# Designing an antibody Fv against a DUF1871 family protein

How does an antibody grip a surface that is both charged and oily? This site on a DUF1871 family protein from Peribacillus mixes glutamates with phenylalanines across helices and loops. Burying an aromatic ring is generally favorable, but taking water from a carboxylate is costly unless another partner replaces it.

Target sequence: MAEDLYSQVQKLLENWDPFEVGADGYETEIAECMQAIYEVDSVEELSAKIINIYEFSFGEVIKIEDAKKIAAEILLLKEQSSCS

Starting Fv: VH: EVQLVESGAEVKKPGASVKVSCKASGYTSRKQFMHWVRQAPGQRLEWMGWILLDNGTTKYSQKFQDRVTITRDTSASTAYMELSSLRSEDTAIYYCARLPQTKTPSGRLKTGRYFAYWGQGTLVTVSS VL: QSALTQPASVSGSPGQSITISCTGTSSDIGRYDYVSWFQQHPGKAPKLMLYDVSKRPSGVSSRFSGSKSGNTASLTISGLQAEDEADYYCSSYISGFEFVFGGGTKLTVL

Predicted structure:
């Protein structure tokens, strides 16, 4: 039942696919997002990091509302994982 | 094929400024970073900063932020690094360097996290 | 002012294997798998030999290999040749589009 946090976030971000590059195209961004989760605790902070990570790789800015939505989903997974 | 060509060597006096140019060719997208890295004689490589050629956004290392300005000219695919208030310790070879861009299956460009391309280097000598 | 730590020099004889270490912290080498190695001959710009810890660019000999464990990355050169005599630098991506370099290692081929 319980997948580890990395696997859950990886699936979420691969399915998100905001630039339509395919699930395999985000390995580096997913690794960087996993580090960001250890650095911040709020939707605002995590969404800002997500925007920067993806902008560095793809040169495009994700809309703040889309970044906040995915950040909220990630933080929910993080909270569920840390209860053990 | 990616090529980076820098301006010629410079000799400057302490207190002056220097501006080094780097012209890029062989790129298919303007959404690219240009980094600057320097190497003083017998010393390690030091990262100085970057500019995003598309919109001119910059970031500078803390060591250089008070004296470095990186700019670009999109009409010529050229970046510039200007270092002010020169001291003898600024004698170094100044390199421009680029991260690679690879195409994803959808045709989008994705930027790597390594310096694949280097200019030939510009020697700046600061002496009285 | 952070820097990655490399030995100042290493040496080996033709045909031998040598390993150059690059030690950082959990904030750089230990954070991601974005370690690069550069070869620099006198008067030349750095040349990328390895990226992403162990990947070789096209045209780089399979004699060059890389690995990482914790906060230490390693470059191994097998079948050492005279032209391998050069300075070798490691680098690591940190975050925020910033990079850090090692102090460099002079490789002498005897």
């Amino acid at each position: 039942m319980a997948e580890d946090l990395y696997s859950q976030v990886q699936k979420l971000l691969e399915n998100w696919d905001p630039f339509e590059v395919g699930a395999d195209g985000y390995e580096t961004e997913i690794a960087e997002c996993m580090q960001a989760i250890y650095e911040v605790d709020s939707v605002e902070e995590l969404s800002a990091k997500i925007i920067n990570i993806y902008e560095f790789s793809f040169g495009e800015v994700i809309k703040i509302e889309d970044a906040k939505k995915i950040a909220a989903e990630i933080l929910l997974l993080k909270e569920q994982s840390s209860c053990s | 094929e990616v090529q980076l060509v820098e301006s010629g060597a410079e000799v400057k006096k302490p207190g002056a400024s220097v501006k080094v140019s780097c012209k890029a060719s062989g790129y298919t997208s303007r959404k690219q970073f240009m980094h600057w890295v320097r190497q003083a004689p017998g010393q390690r490589l030091e990262w100085m900063g970057w500019i995003l050629l598309d919109n001119g956004t910059t970031k500078y290392s803390q060591k250089f932020q008070d004296r470095v300005t990186i700019t670009r000219d999109t009409s010529a695919s050229t970046a510039y690094m200007e270092l002010s208030s020169l001291r003898s310790e600024d004698t170094a070879i100044y390199y421009c360097a680029r991260l690679p861009q690879t195409k994803t299956p959808s045709g989008r460009l994705k930027t790597g996290r390594y310096f694949a391309y280097w200019g030939q280097g510009t020697l700046v000598t600061v002496s009285s | 002012q952070s820097a990655l730590t490399q030995p100042a020099s290493v040496s080996g004889s033709p045909g031998q294997s040598i390993t150059i270490s690059c030690t950082g912290t959990s904030s750089d080498i230990g954070r991601y798998d974005y370690v690069s190695w550069f070869q620099q001959h006198p008067g030349k710009a750095p040349k990328l030999m390895l990226y992403d810890v162990s990947k070789r660019p096209s045209g780089v000999s399979s004699r060059f290999s890389g690995s990482k464990s914790g906060n230490t990355a390693s470059l191994t050169i097998s079948g050492l040749q005279a032209e391998d005599e050069a300075d070798y630098y490691c680098s690591s991506y940190i975050s925020g589009f910033e990079f850090v370099f090692g102090g460099g290692t002079k490789l002498t081929v005897l």

Every structure and binding outcome here is computed rather than measured. HC and LC mark the binder's heavy and light chains, each numbered sequentially. Each candidate is built on the running best, initially the starting Fv, and compared with it.

## HC K110D

What is HC K110D likely to do to binding?

Result: It is predicted to diminish binding greatly. In CDR-H3, the lysine forms a salt bridge with target E29, hydrogen-bonds to target T28 and the G25 backbone, and rests against target F58. Aspartate reverses the charge and cannot donate those bonds, which probably explains why the variant has no reliable modelled placement. Lysine stays.

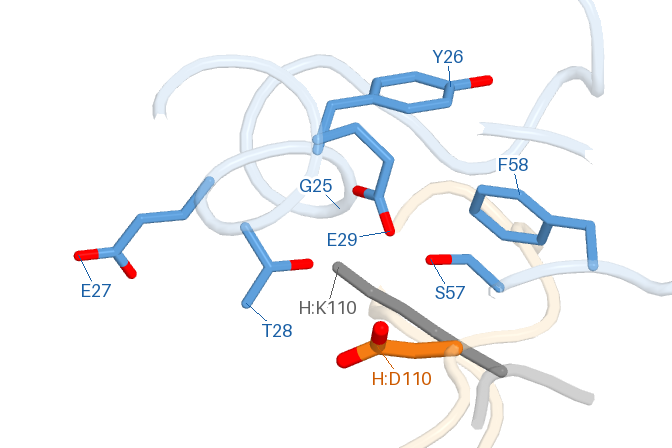
HC K110D is overlaid on the earlier pose near target G25, T28, E29 and F58, with the old side chain gray, the new one orange and target residues blue. Dashes in these pictures mark polar contacts in a single prediction; the text follows the consensus of the predictions, so the two can differ.

## HC S106G

Does HC S106G represent an improvement in binding?

Result: Yes, a predicted improvement. This CDR-H3 serine only grazes target E20 and V21, whereas glycine makes a backbone-to-backbone hydrogen bond with V21. HC K110 also gains packing against target E29. A small adjustment of the loop may be responsible. The substitution enters the running best.

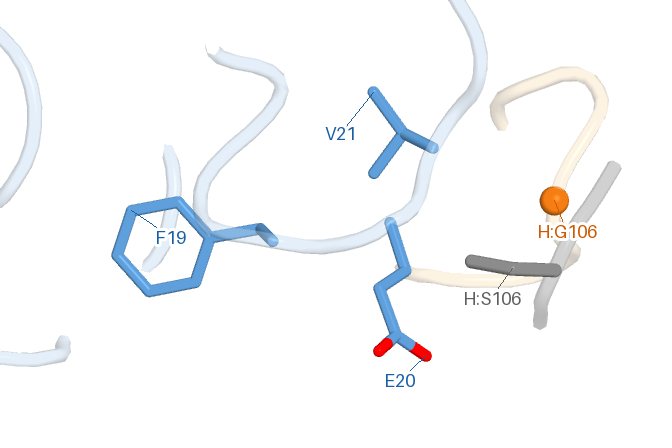
HC S106G is shown beside target F19, E20 and V21.

## HC R113W and LC Y32N/F97I

Would HC R113W with LC Y32N/F97I hurt how this binder sticks?

Result: Yes, it is predicted to hurt badly. HC R113 in CDR-H3 pairs with target E32, hydrogen-bonds to S57 and touches T28 and F56. LC Y32 in CDR-L1 lies against target E32 and Q35, and LC F97 in CDR-L3 against target N52, E55 and F56. The replacements cannot be placed with confidence. Losing the salt bridge is a plausible cause, but no substitution is isolated, and none is kept.

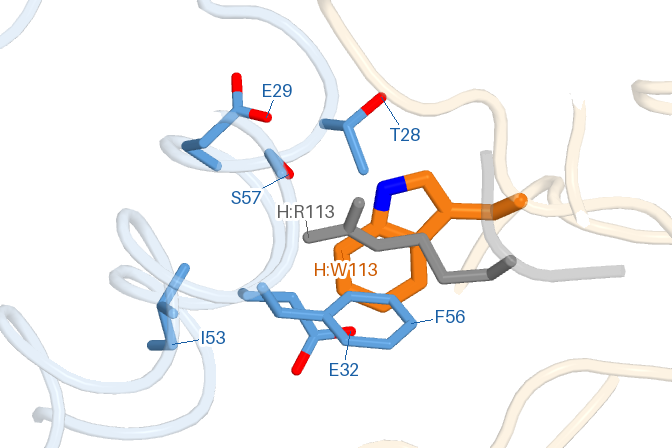
HC R113W is shown near target T28, E32, F56 and S57.

## HC G106S/R108P and LC Y34F

Does HC G106S/R108P with LC Y34F reduce affinity?

Result: Yes, it reduces predicted affinity. HC R108 in CDR-H3 forms a salt bridge with target E60, bonds to the F19 backbone and lies across F19, V21 and F58. Proline keeps only the V21 contact. In CDR-L1, LC Y34F removes a hydroxyl and loses target E32 while still touching T28. HC S106 bonds to the target backbone at E20 instead of V21. Any of these could contribute, and the running best stands.

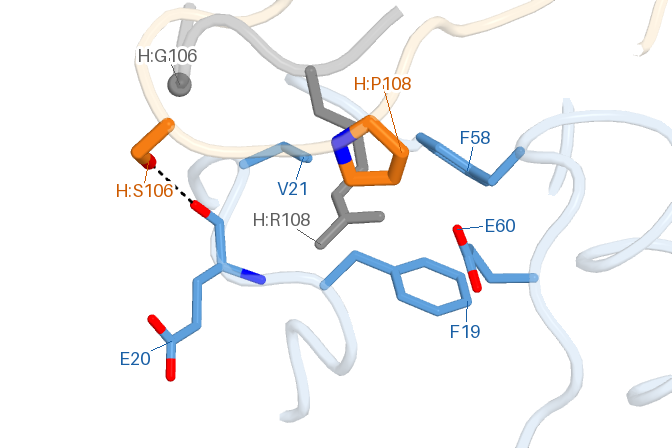
HC G106S/R108P is shown with target F19, E20, V21, F58 and E60.

## LC G96S

What does LC G96S do to binding?

Result: Nothing notable; predicted binding holds steady. Neither residue makes lasting contact with the target from this CDR-L3 position, so the added hydroxyl presumably has little to offer. Glycine stays.

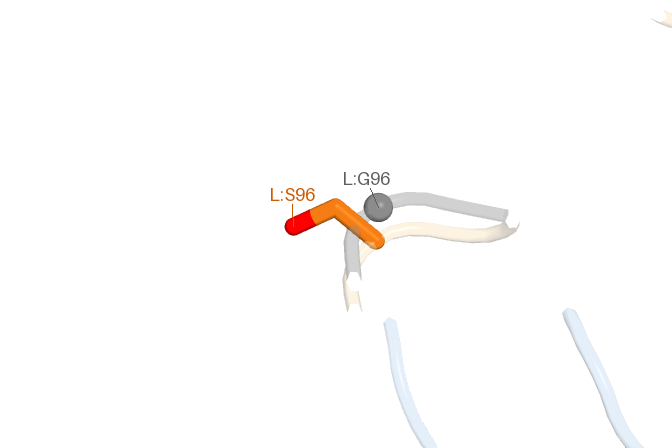
LC G96S is shown with no target residue close enough to draw.

## HC F33L/K110I and LC Y32R

What is HC F33L/K110I with LC Y32R likely to do?

Result: Expect binding to fall sharply. The substitutions remove a CDR-H1 ring from target F56, a CDR-L1 ring from target E32 and Q35, and the charge facing target E29. No dependable complex emerges. Isoleucine cannot reproduce the polar bonds of HC K110, though the lost rings may matter too. All three are discarded.

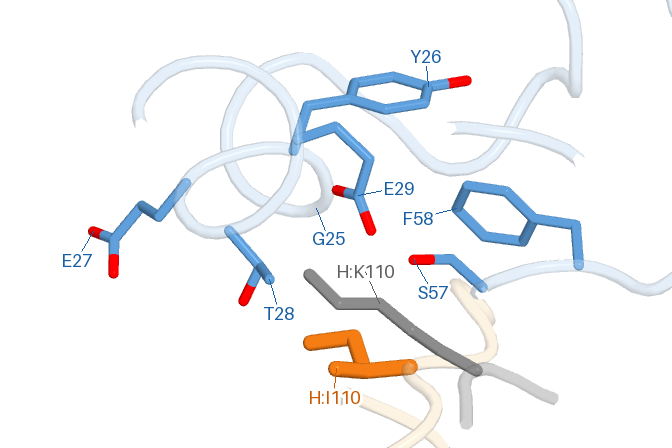
HC K110I is overlaid on the earlier pose near target G25, T28, E29 and F58.

## HC R108L/G112Y and LC Y34A

Is HC R108L/G112Y with LC Y34A an improvement?

Result: No, a predicted regression. HC L108 touches target F19, F58 and E60 but lacks arginine's salt bridge and hydrogen bond. HC G112 in CDR-H3 skims target F56, while tyrosine finds no steady partner. LC A34 gives up target T28 and E32.

Elsewhere, HC R113 gains a salt bridge with target E29, but HC F33 leaves target F56, and HC G106 and K110 lose their bonds to target V21 and T28, respectively. This suggests a broader shift of the interface. The running best is unchanged.

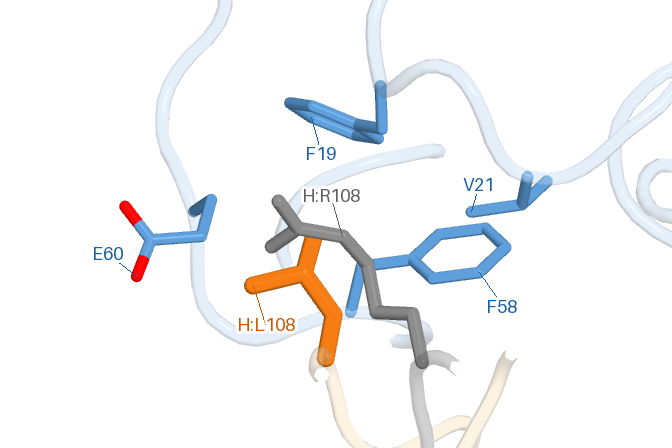
HC R108L is shown with target F19, V21, F58 and E60.

## HC K31V

Would HC K31V hurt the binder's hold?

Result: Yes, it is predicted to hurt. This CDR-H1 lysine lies against target E60, its salt-bridge partner in the starting design. Valine touches target G59 instead, probably sacrificing a useful attraction between charges. Lysine stays.

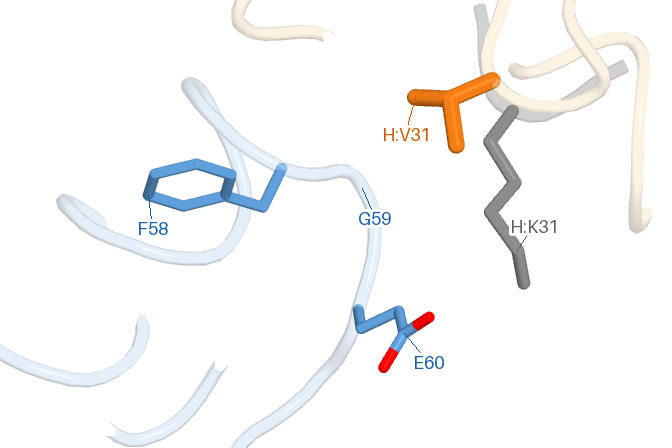
HC K31V is shown beside target F58, G59 and E60.

## HC T111I

Does HC T111I reduce affinity for the target?

Result: Yes, computed affinity drops steeply. This CDR-H3 threonine sits against target S57 and bonds to its backbone through both main chain and side chain. Isoleucine is similarly branched but has no hydroxyl, and the variant lacks a trustworthy placement. A polar group therefore seems important here. The substitution is dropped.

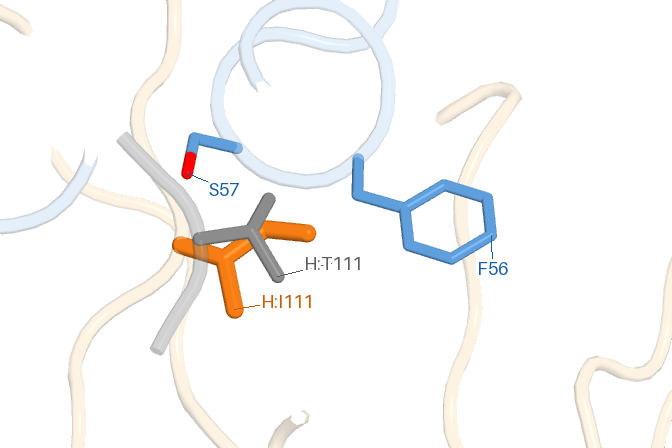
HC T111I is shown beside target F56 and S57.

## LC Y93P

What does LC Y93P do to binding?

Result: It greatly weakens modelled binding. The CDR-L3 tyrosine rests against target F56. Proline removes the aromatic ring and constrains the backbone, so lost packing or a distorted loop could explain why the complex becomes uncertain. Tyrosine stays.

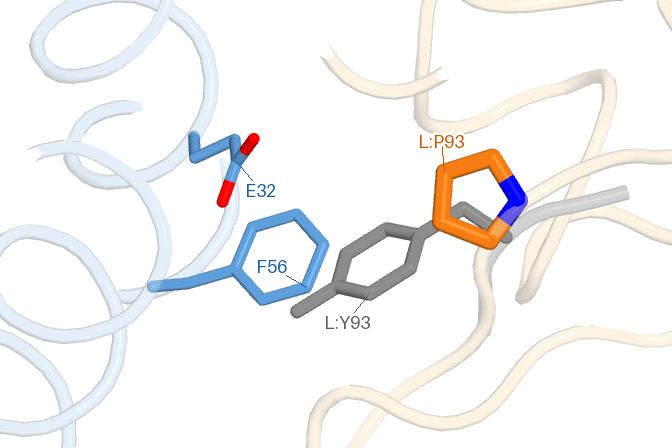
LC Y93P is shown near target E32 and F56.

## HC L52S/K110N/R113I

How is HC L52S/K110N/R113I likely to affect binding?

Result: It is expected to diminish it severely. HC L52 in CDR-H2 touches target G59, while HC K110 and R113 pair with target E29 and E32. The new contacts cannot be assigned reliably. Removing two positive charges from an acidic patch is a plausible cause, although the serine's effect cannot be separated. None carries forward.

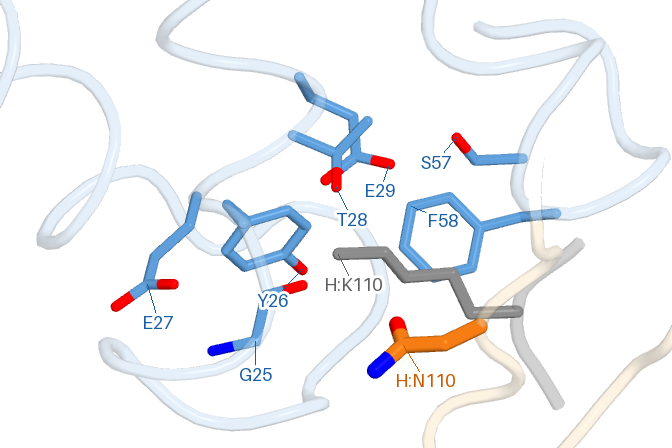
HC K110N is overlaid on the earlier pose near target G25, T28, E29 and F58.

## HC T111Y/R113N and LC Y32Q

Does HC T111Y/R113N with LC Y32Q improve binding?

Result: No, it is a large predicted regression, with no convincing bound arrangement. Tyrosine may be too bulky where HC T111 meets target S57, asparagine cannot replace the HC R113 salt bridge to target E32, and glutamine lacks the LC Y32 ring that covers target E32 and Q35. Their individual costs are unknown, and the running best stands.

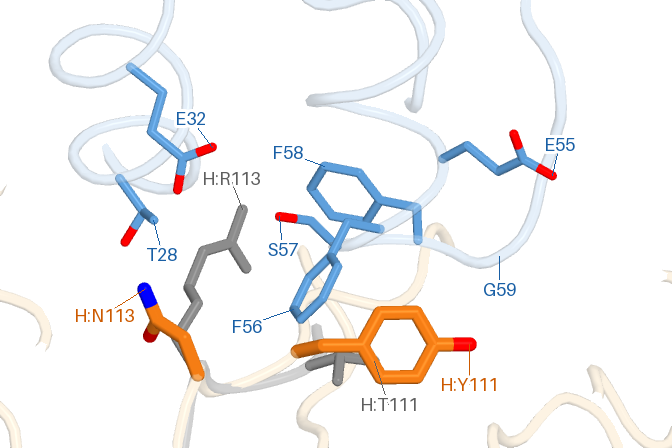
HC T111Y/R113N is overlaid on the earlier pose near target E32, F56 and S57.

## LC I94N

Would LC I94N hurt how the binder sticks?

Result: No, it is actually predicted to help. Neither residue at this CDR-L3 position steadily touches the target. Nearby, LC F97 trades target F56 for I53, and LC R31 no longer sits close to the like charge of target K49. Reduced repulsion may contribute, but direct contacts do not explain the gain. Asparagine joins the running best.

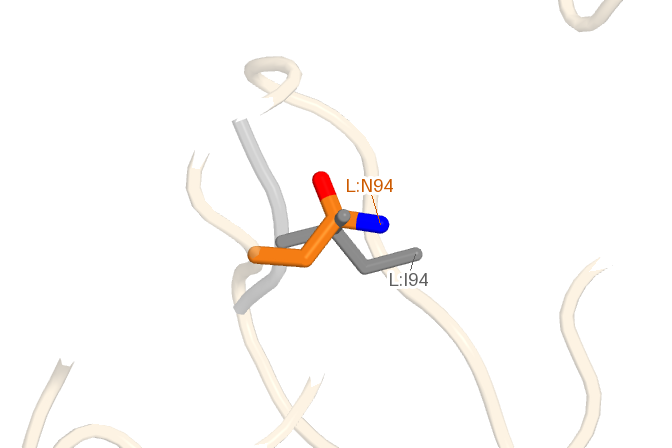
LC I94N is shown with no target residue close enough to draw.

## HC G106W/T111N and LC F97M

Does HC G106W/T111N with LC F97M reduce affinity?

Result: No, it raises predicted affinity. In the running best, HC G106 now only brushes target E20 and V21. Tryptophan covers both, reaches target G22 and restores the backbone bond to V21. HC N111 keeps threonine's hydrogen bonding to target S57 and adds a bond to the F56 backbone. LC M97 retains phenylalanine's contacts with target N52 and I53 but leaves K49.

HC L52 also gains contact with target E55, and HC P105 with target D24 and G25. Broader packing and added hydrogen bonding may both help, but the credit belongs to the set. All three carry forward.

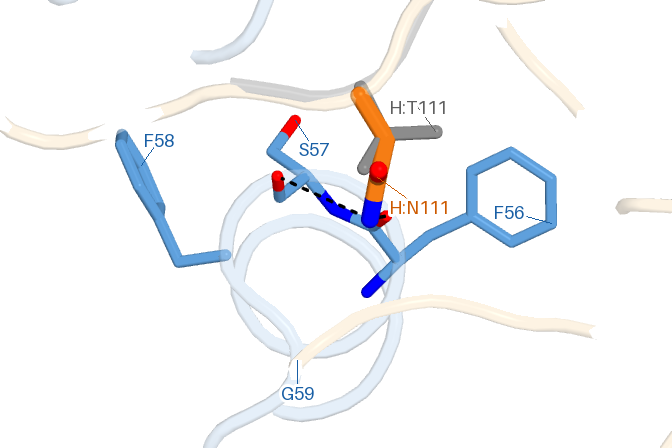
HC T111N is shown with target F56, S57, F58 and G59.

## HC R108V

What does HC R108V do to binding?

Result: It weakens predicted binding. Valine still touches target V21 and F58 but loses the E60 salt bridge and all contact with F19. HC P105 also leaves target D24 and G25, and HC W106 leaves target E20. As with proline and leucine, nonpolar contact seems an incomplete substitute for arginine's reach and charge. Arginine stays.

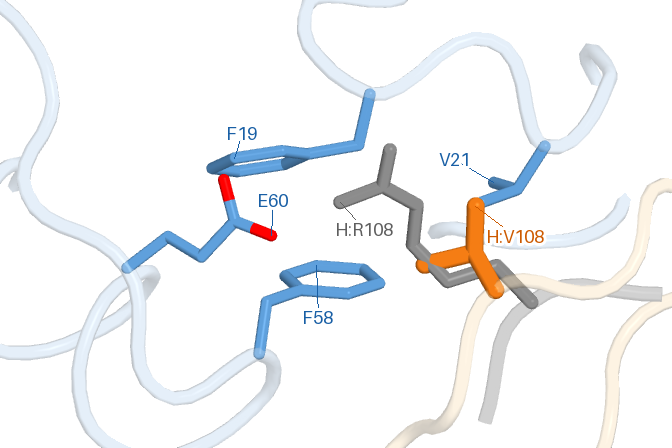
HC R108V is shown with target F19, V21, F58 and E60.

## What the target wants

The overall best carries HC S106W/T111N and LC I94N/F97M. It has a confidently modelled interface and is predicted to bind far better than the start.

Final Fv: VH: EVQLVESGAEVKKPGASVKVSCKASGYTSRKQFMHWVRQAPGQRLEWMGWILLDNGTTKYSQKFQDRVTITRDTSASTAYMELSSLRSEDTAIYYCARLPQTKTPWGRLKNGRYFAYWGQGTLVTVSS VL: QSALTQPASVSGSPGQSITISCTGTSSDIGRYDYVSWFQQHPGKAPKLMLYDVSKRPSGVSSRFSGSKSGNTASLTISGLQAEDEADYYCSSYNSGMEFVFGGGTKLTVL

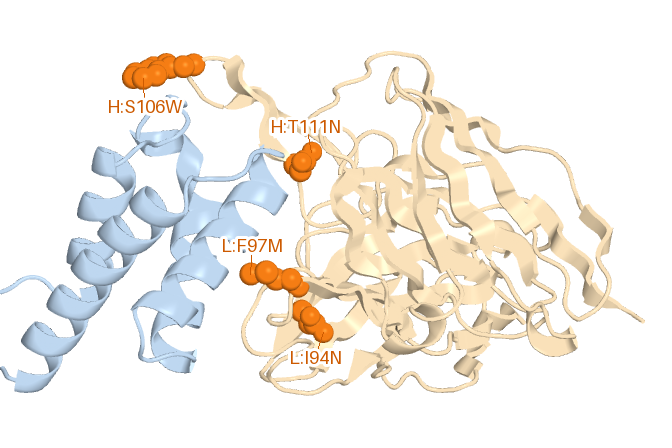
The final complex shows the target in pale blue, the binder in pale orange and side chains that differ from the start as orange spheres.

The predictions favor long, positive side chains facing the target's glutamates: HC K110 at target E29, and HC K31 and R108 at target E60. HC R113 and LC Y32 and Y34 also appear valuable around target E32, though they are changed only in combinations. Target F56 suits a hydrophobic, largely aromatic surround, supplied by HC F33 and L99 and LC Y93 and F99.

They also favor a compact hydrogen-bond donor at HC 111 against the target backbone, together with a broad ring at HC 106 over target E20 to G22 and a flexible nonpolar residue at LC 97. Asparagine at LC 94 seems to help indirectly. The predictions argue against reversing or removing the positive charges that meet glutamates, placing a greasy or bulky residue at HC 111, and putting proline at LC 93.